# Antibody variants against the thiamine biosynthesis protein ThiS

A loop lysine stood out at this site on ThiS from Candidatus Hadarchaeia, because the starting antibody Fv met it through its charge, its backbone and nonpolar contact. All structures and binding effects described here came from calculation rather than experiment.

Target: MADIKVTVKQAGKKNKREIRLDPHTTIADLLRKLGYSRETVVVRRNEKIVAEEERISDGDLIEILTIVTGG

Starting Fv: VH: EVQLVQSGAEVKKPGSSVKVSCKASGGTDREYLISWVRQAPGQGLEWMGVILPIRGLPNYAQKFQGRVTITADESTSTAYMELSSLRSEDTAVYYCARIGLKYESLHAEYWGQGTLVTVSS VL: NFMLTQPHSVSESPGKTVTISCTRSSGSIDETWVQWYQQRPGSAPTTVIYEDSKRPSGVPDRFSGSIDSSSNSASLTISGLKTEDEADYYCQSNDDNVIILVFGGGTKLTVL

Here is the predicted structure of the unmutated complex.
Amino acid sequence: MADIKVTVKQAGKKNKREIRLDPHTTIADLLRKLGYSRETVVVRRNEKIVAEEERISDGDLIEILTIVTGG
Amino acid sequence: EVQLVQSGAEVKKPGSSVKVSCKASGGTDREYLISWVRQAPGQGLEWMGVILPIRGLPNYAQKFQGRVTITADESTSTAYMELSSLRSEDTAVYYCARIGLKYESLHAEYWGQGTLVTVSS
Amino acid sequence: NFMLTQPHSVSESPGKTVTISCTRSSGSIDETWVQWYQQRPGSAPTTVIYEDSKRPSGVPDRFSGSIDSSSNSASLTISGLKTEDEADYYCQSNDDNVIILVFGGGTKLTVL
Repeated sequence: MADIKVTVKQAGKKNKREIRLDPHTTIADLLRKLGYSRETVVVRRNEKIVAEEERISDGDLIEILTIVTGG
Repeated sequence: EVQLVQSGAEVKKPGSSVKVSCKASGGTDREYLISWVRQAPGQGLEWMGVILPIRGLPNYAQKFQGRVTITADESTSTAYMELSSLRSEDTAVYYCARIGLKYESLHAEYWGQGTLVTVSS
Repeated sequence: NFMLTQPHSVSESPGKTVTISCTRSSGSIDETWVQWYQQRPGSAPTTVIYEDSKRPSGVPDRFSGSIDSSSNSASLTISGLKTEDEADYYCQSNDDNVIILVFGGGTKLTVL
């Protein structure tokens, strides 16, 4: 299967970036790849909060909201 | 439309604690933050901390770490801020503010009416 | 990690235009969104501008917000000043940890 392309941003910031991911990537996998501690953030996928075990789809907008300082 | 109604004014002695409530009415979104902001007499706005009620995840300003506890009760749509070891400089109006997660910005969309806490001996 | 600096006070006559500045001390003003709150004496703040330049429903179009990247600042402009505009105005942005609200020191607007 081909890589998927997703848009990633930090919630509340203007900059976005596009990332290529394996088609079976979960939210947890993405957070690990980007260096976030899963305990310090929550994630919105397409404007809804999602659990870390959920899979990411091609074209998703992933917003990372840091709750705990130092994340 | 969301309305935030806070508990009434309190007079406290130094060394004691205060717990301020913030009850939301109207609106159906569960994806929001509640931020706590205080304002000492004649002073500006000072951020104290925040909670994501749906997850029960708080974050505290460093200045208040160890003295502030922010909680939420989803069943009553109420957030709480408790400040312990009160000092005279904690005299302020305490506001809750709701931050909607549907906006590009993380801004205080709705504010409570404020709760005056006076700390005096 | 940064401060937002506002003038302590501004004054202007009814019908005129006033601009209140908000300068970010470090990092780029363009990194996060800027909000403006109005606070009348004895009242809670209310939002007059969010996402740099947007107005909530019910806020008159004589309130406008703008960003000047070259001076690393935001501005609130109020045209057609009315006596009811007399209030304190706070700019606000977000820290690198975006759930942290950073407020400017506030500007008292007097309408003479």

That lysine was K14, in a loop with G12 and K13 that faced the light chain (LC). The heavy chain (HC) covered R44 and a hydrophobic patch around V42, I49 and I67. Antibody residues are marked HC or LC, target residues have no prefix, and numbering is sequential along each chain. Each variant was compared with the parent sequence, the best design up to that point, and only an improvement replaced it.

1. The changes were HC E31->R, LC D52->N and LC I99->L. The glutamate had hydrogen-bonded to the I49 backbone, the aspartate had formed a salt bridge with K14, and the isoleucine had touched L65 and I67. Predicted binding was greatly reduced. Leucine kept those hydrophobic contacts, but the hydrogen bond and salt bridge disappeared. Removing acids beside a lysine-rich site probably contributed.

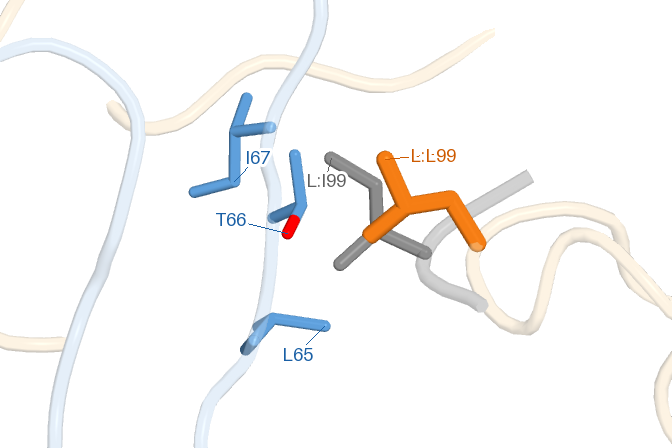
LC I99->L beside L65, T66 and I67, with the old side chain gray, the new one orange and target residues blue. The close-ups each come from a single predicted structure, whose polar contacts are dashed; the text follows the consensus of the predictions, so the two can differ.

2. This variant combined HC E31->G, HC L101->Q and LC W33->Y. Both heavy-chain residues had touched I49, the leucine also met R44, and the tryptophan lay against K14. Computed binding stayed about level. Contact with I49 faded, while glutamine retained the backbone hydrogen bond to R44 and tyrosine reached both G12 and K14. Gains may have offset losses.

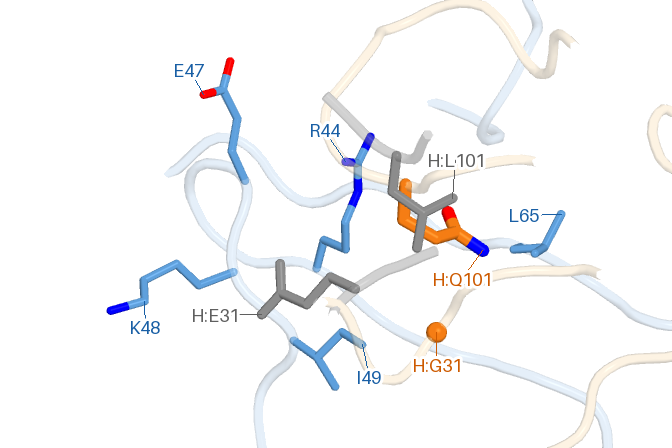
HC L101->Q and HC E31->G near R44, K48 and I49.

3. Next came HC L52->D, LC D30->G and LC W33->F. The leucine had covered V42 and I49, while K14 was grazed by the aspartate and flanked by the tryptophan. Predicted binding was essentially unchanged. HC D52 met I67 instead, glycine's backbone hydrogen-bonded to K14, and phenylalanine touched G12 and K14. A closer fit at the loop perhaps compensated for lost hydrophobic contact.

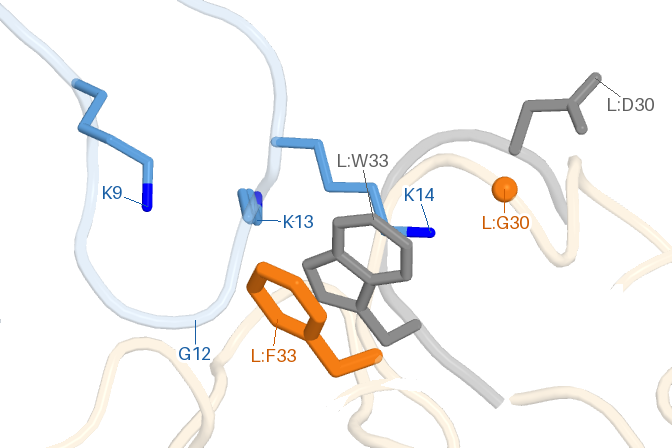
LC W33->F and LC D30->G beside G12, K13 and K14.

4. LC E31->D, LC W33->F and LC I99->V replaced, respectively, a backbone partner of K14, the ring against K14, and a contact with L65 and I67. The calculation favored this variant, and it became the parent sequence. Aspartate preserved the backbone bond, phenylalanine added G12, valine kept only I67, and LC N97 reached T69. Smaller side chains may have fitted better together, but none could be credited alone.

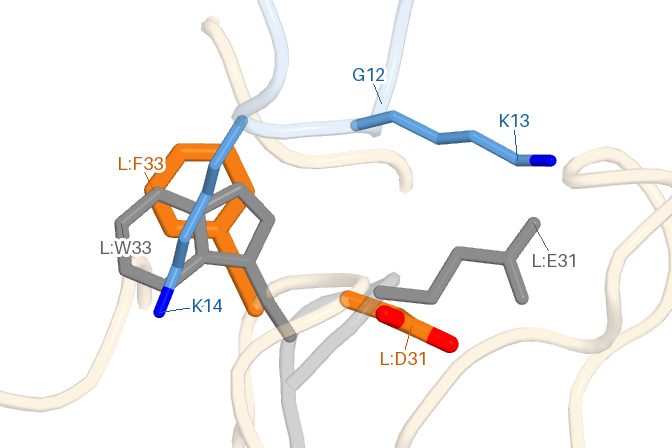
LC W33->F and LC E31->D beside G12, K13 and K14.

5. HC L106->E altered a residue at the fringe of G12 and L65, and LC D52->E lengthened the acid paired with K14. Computed binding went down. Yet the K14 salt bridge survived, and HC E106 paired with R44 and touched L65. The contacts did not explain the decline, although stripping water from a charge beside L65 might have been costly.

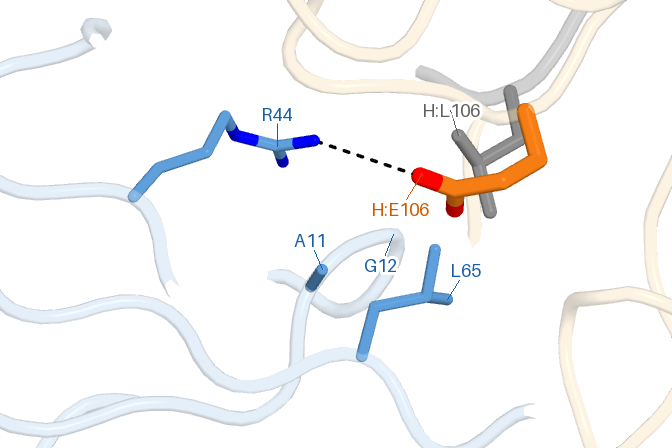
HC L106->E among A11, G12, R44 and L65.

6. The single change HC N59->S replaced an asparagine hydrogen-bonded to the I67 backbone. By the model, binding was about as likely as before. Serine bonded to the V68 backbone instead, while light-chain contacts with I67 and T69 lapsed. Either small polar residue apparently suited this stretch of backbone.

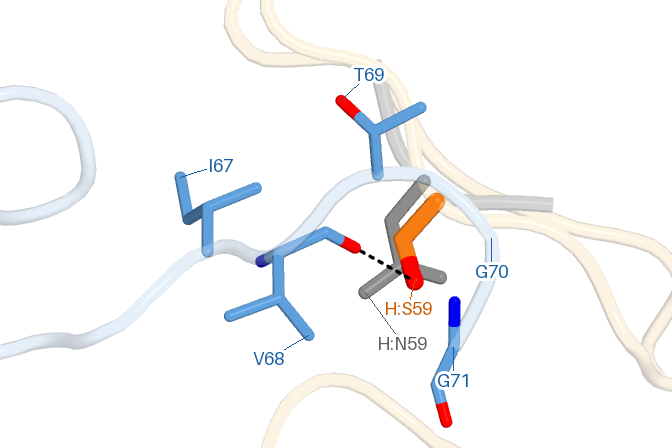
HC N59->S near I67, V68 and T69.

7. HC L33->D, HC L52->D and HC L101->W replaced three leucines. The first had skirted L65 and I67, the second had rested on I67, and the third had bonded through its backbone to R44. The combination was strongly disfavored by the calculation. No reliable binding arrangement emerged, so new contacts could not be assigned. Acids facing hydrophobic surface, or crowding by tryptophan, were plausible causes.

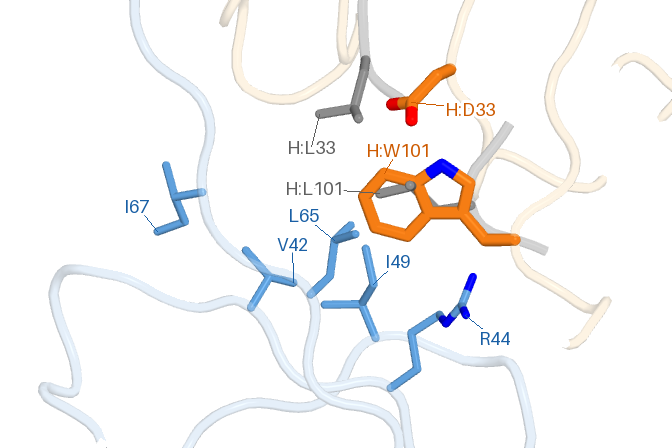
HC L101->W and HC L33->D with V42, R44, I49, L65 and I67.

8. This variant carried LC D31->S, LC F33->D and LC V99->T. The aspartate had shared a backbone bond with K14, the ring had covered G12 and K14, and the valine had touched I67. Computed binding fell sharply. Serine kept the backbone bond and LC D33 paired with K14, but threonine made little contact and LC D96 lost its salt bridge to K13. The new charge pair seemingly could not replace nonpolar packing.

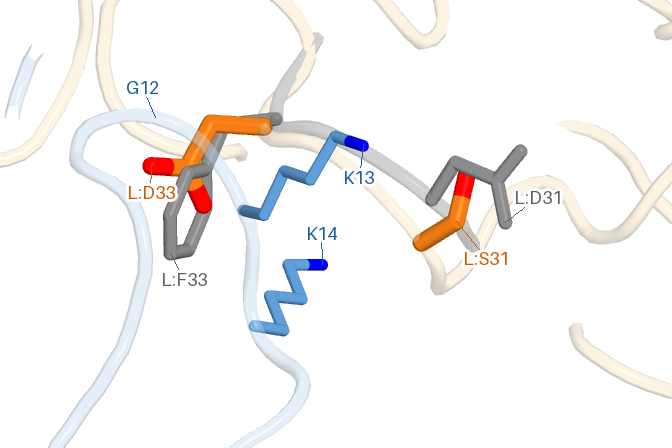
LC F33->D and LC D31->S beside G12, K13 and K14.

9. HC L57->M exchanged a leucine that had rested against I67 and V68. Predicted binding was improved, and the change entered the parent sequence. Methionine kept both contacts and extended to T40 and V42. Its longer, flexible side chain probably spanned the patch better, outweighing a lost hydrogen bond between HC R55 and the V41 backbone.

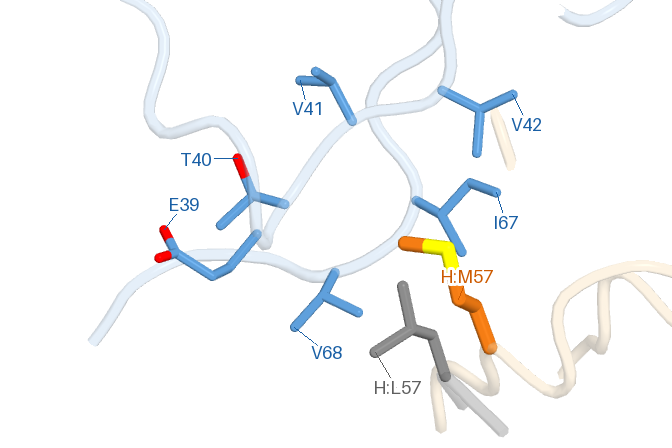
HC L57->M among T40, V42, I67 and V68.

10. LC D30->G, now on its own, removed a side chain at a position that had only brushed K14. It was expected neither to help nor to hurt. Glycine, LC D31 and LC T32 all gained backbone hydrogen bonds to K14. The cost of ordering a more flexible loop may have cancelled their benefit.

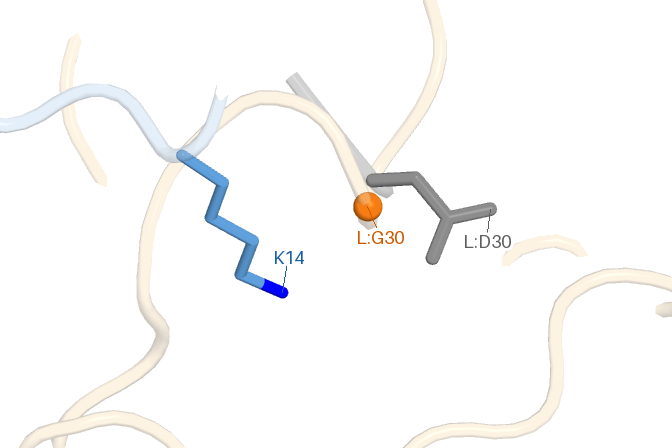
LC D30->G beside K14.

11. HC P58->T came with LC D96->P. The old proline had been marginally in contact with V68, and the aspartate's backbone had hydrogen-bonded to K13. Computed binding went up, so both changes joined the parent sequence. Threonine remained peripheral, while the new proline lay against K13. HC M57 added V41, and LC N94 and LC D31 bonded to the backbones of G12 and K14, respectively. Proline may have steadied its loop, though the changes were not tested separately.

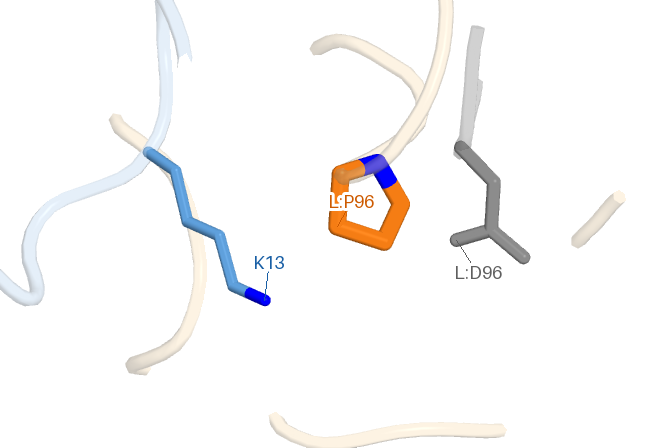
LC D96->P beside K13.

12. The changes here were HC E104->D, LC D30->E and LC N97->K. The glutamate had bridged K9 and K16, the aspartate had grazed K14, and the asparagine's backbone had bonded to Q10. The calculation showed no clear preference. HC D104 kept K9 but traded K16 for a backbone bond with G12, while the light-chain replacements added backbone bonds to K14 and T66. These exchanges apparently balanced out.

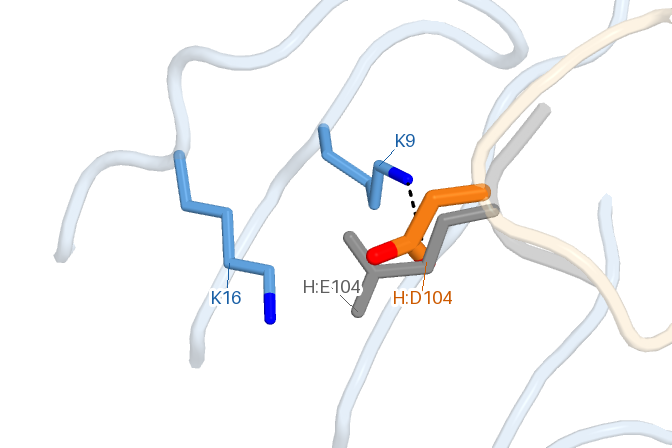
HC E104->D with K9 and K16.

13. HC L52->W and HC N59->V replaced two residues touching I67, with the leucine also covering V42 and I49. The variant was far less likely to bind, by the model. The antibody shifted, tryptophan lay across T40, V41, V42 and I67, and valine scarcely reached the target. HC E31 lost R44, K48 and I49, and HC E104 approached the like-charged E63. The bulky ring may have levered the interface out of place.

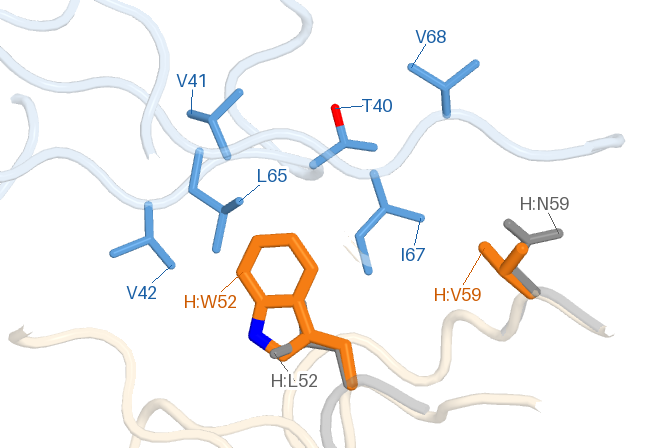
HC L52->W and HC N59->V near T40, V42 and I67, with the old binder overlaid on the new pose.

14. HC N59->D, LC D31->T and LC V99->L were made together. The asparagine had touched I67, the aspartate had shared a backbone bond with K14, and the valine had met L65 and I67 while bonding to the T66 backbone. The set was expected to hurt. Threonine kept its bond, but HC D59 had little hold on I67. Leucine retained the packing without the T66 bond, and nearby bonds to Q10 and G12 vanished, suggesting a disturbed light-chain loop.

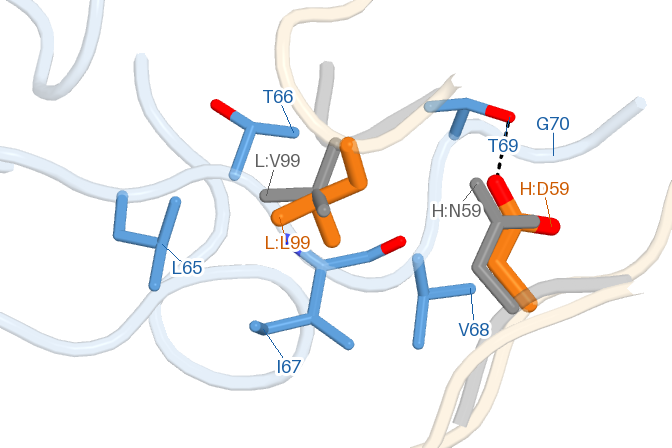
LC V99->L and HC N59->D along L65, T66, I67 and V68.

15. HC T58->N, HC K102->R and LC I29->Y altered residues lying loosely near I67 and V68, near R44, and near K14, respectively. Predicted binding hardly moved. Both heavy-chain positions stayed peripheral, tyrosine's backbone bonded to K14, and HC L106 gained A11 and L65. Losing the K16 salt bridge and the LC N94 contacts with G12 may have evened the balance.

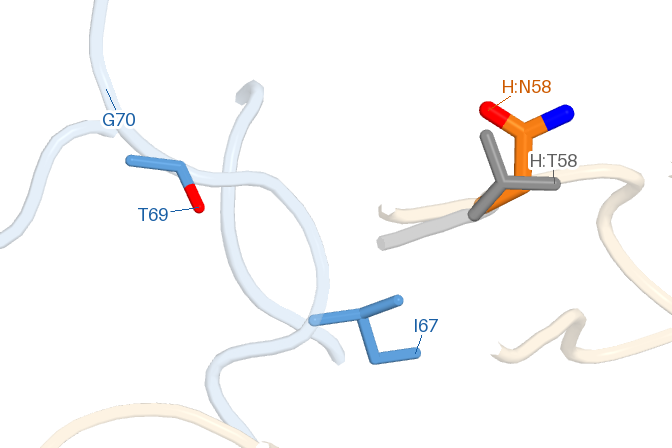
HC T58->N near I67, T69 and G70.

The best design overall was variant 11, with predicted binding far above the start and a confidently modelled interface. It carried HC L57->M, HC P58->T, LC E31->D, LC W33->F, LC D96->P and LC I99->V.

Final Fv: VH: EVQLVQSGAEVKKPGSSVKVSCKASGGTDREYLISWVRQAPGQGLEWMGVILPIRGMTNYAQKFQGRVTITADESTSTAYMELSSLRSEDTAVYYCARIGLKYESLHAEYWGQGTLVTVSS VL: NFMLTQPHSVSESPGKTVTISCTRSSGSIDDTFVQWYQQRPGSAPTTVIYEDSKRPSGVPDRFSGSIDSSSNSASLTISGLKTEDEADYYCQSNDPNVVILVFGGGTKLTVL

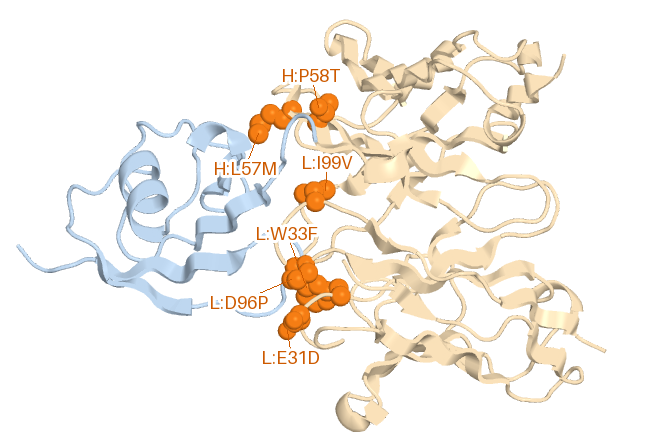
The final complex, with ThiS pale blue, the antibody pale orange and side chains differing from the start as orange spheres.

On the hydrophobic patch, the predictions favored moderately sized nonpolar side chains: leucine at HC 52, valine at LC 99 and methionine at HC 57, the only improvement traced to a single change. Around the lysine loop, they favored an aromatic ring at LC 33, aspartate at LC 52 and proline at LC 96, with LC 31 contributing through its backbone. The preferred design also kept acids at HC 31 and HC 104, facing R44 and the K9 and K16 pair, and leucine at HC 101 against R44.

The calculation disfavored combinations that put tryptophan at HC 52 or HC 101, removed the LC 33 ring, or altered the LC 52 aspartate, although individual blame remained uncertain. Extra salt bridges or hydrogen bonds were not enough in themselves to improve predicted binding.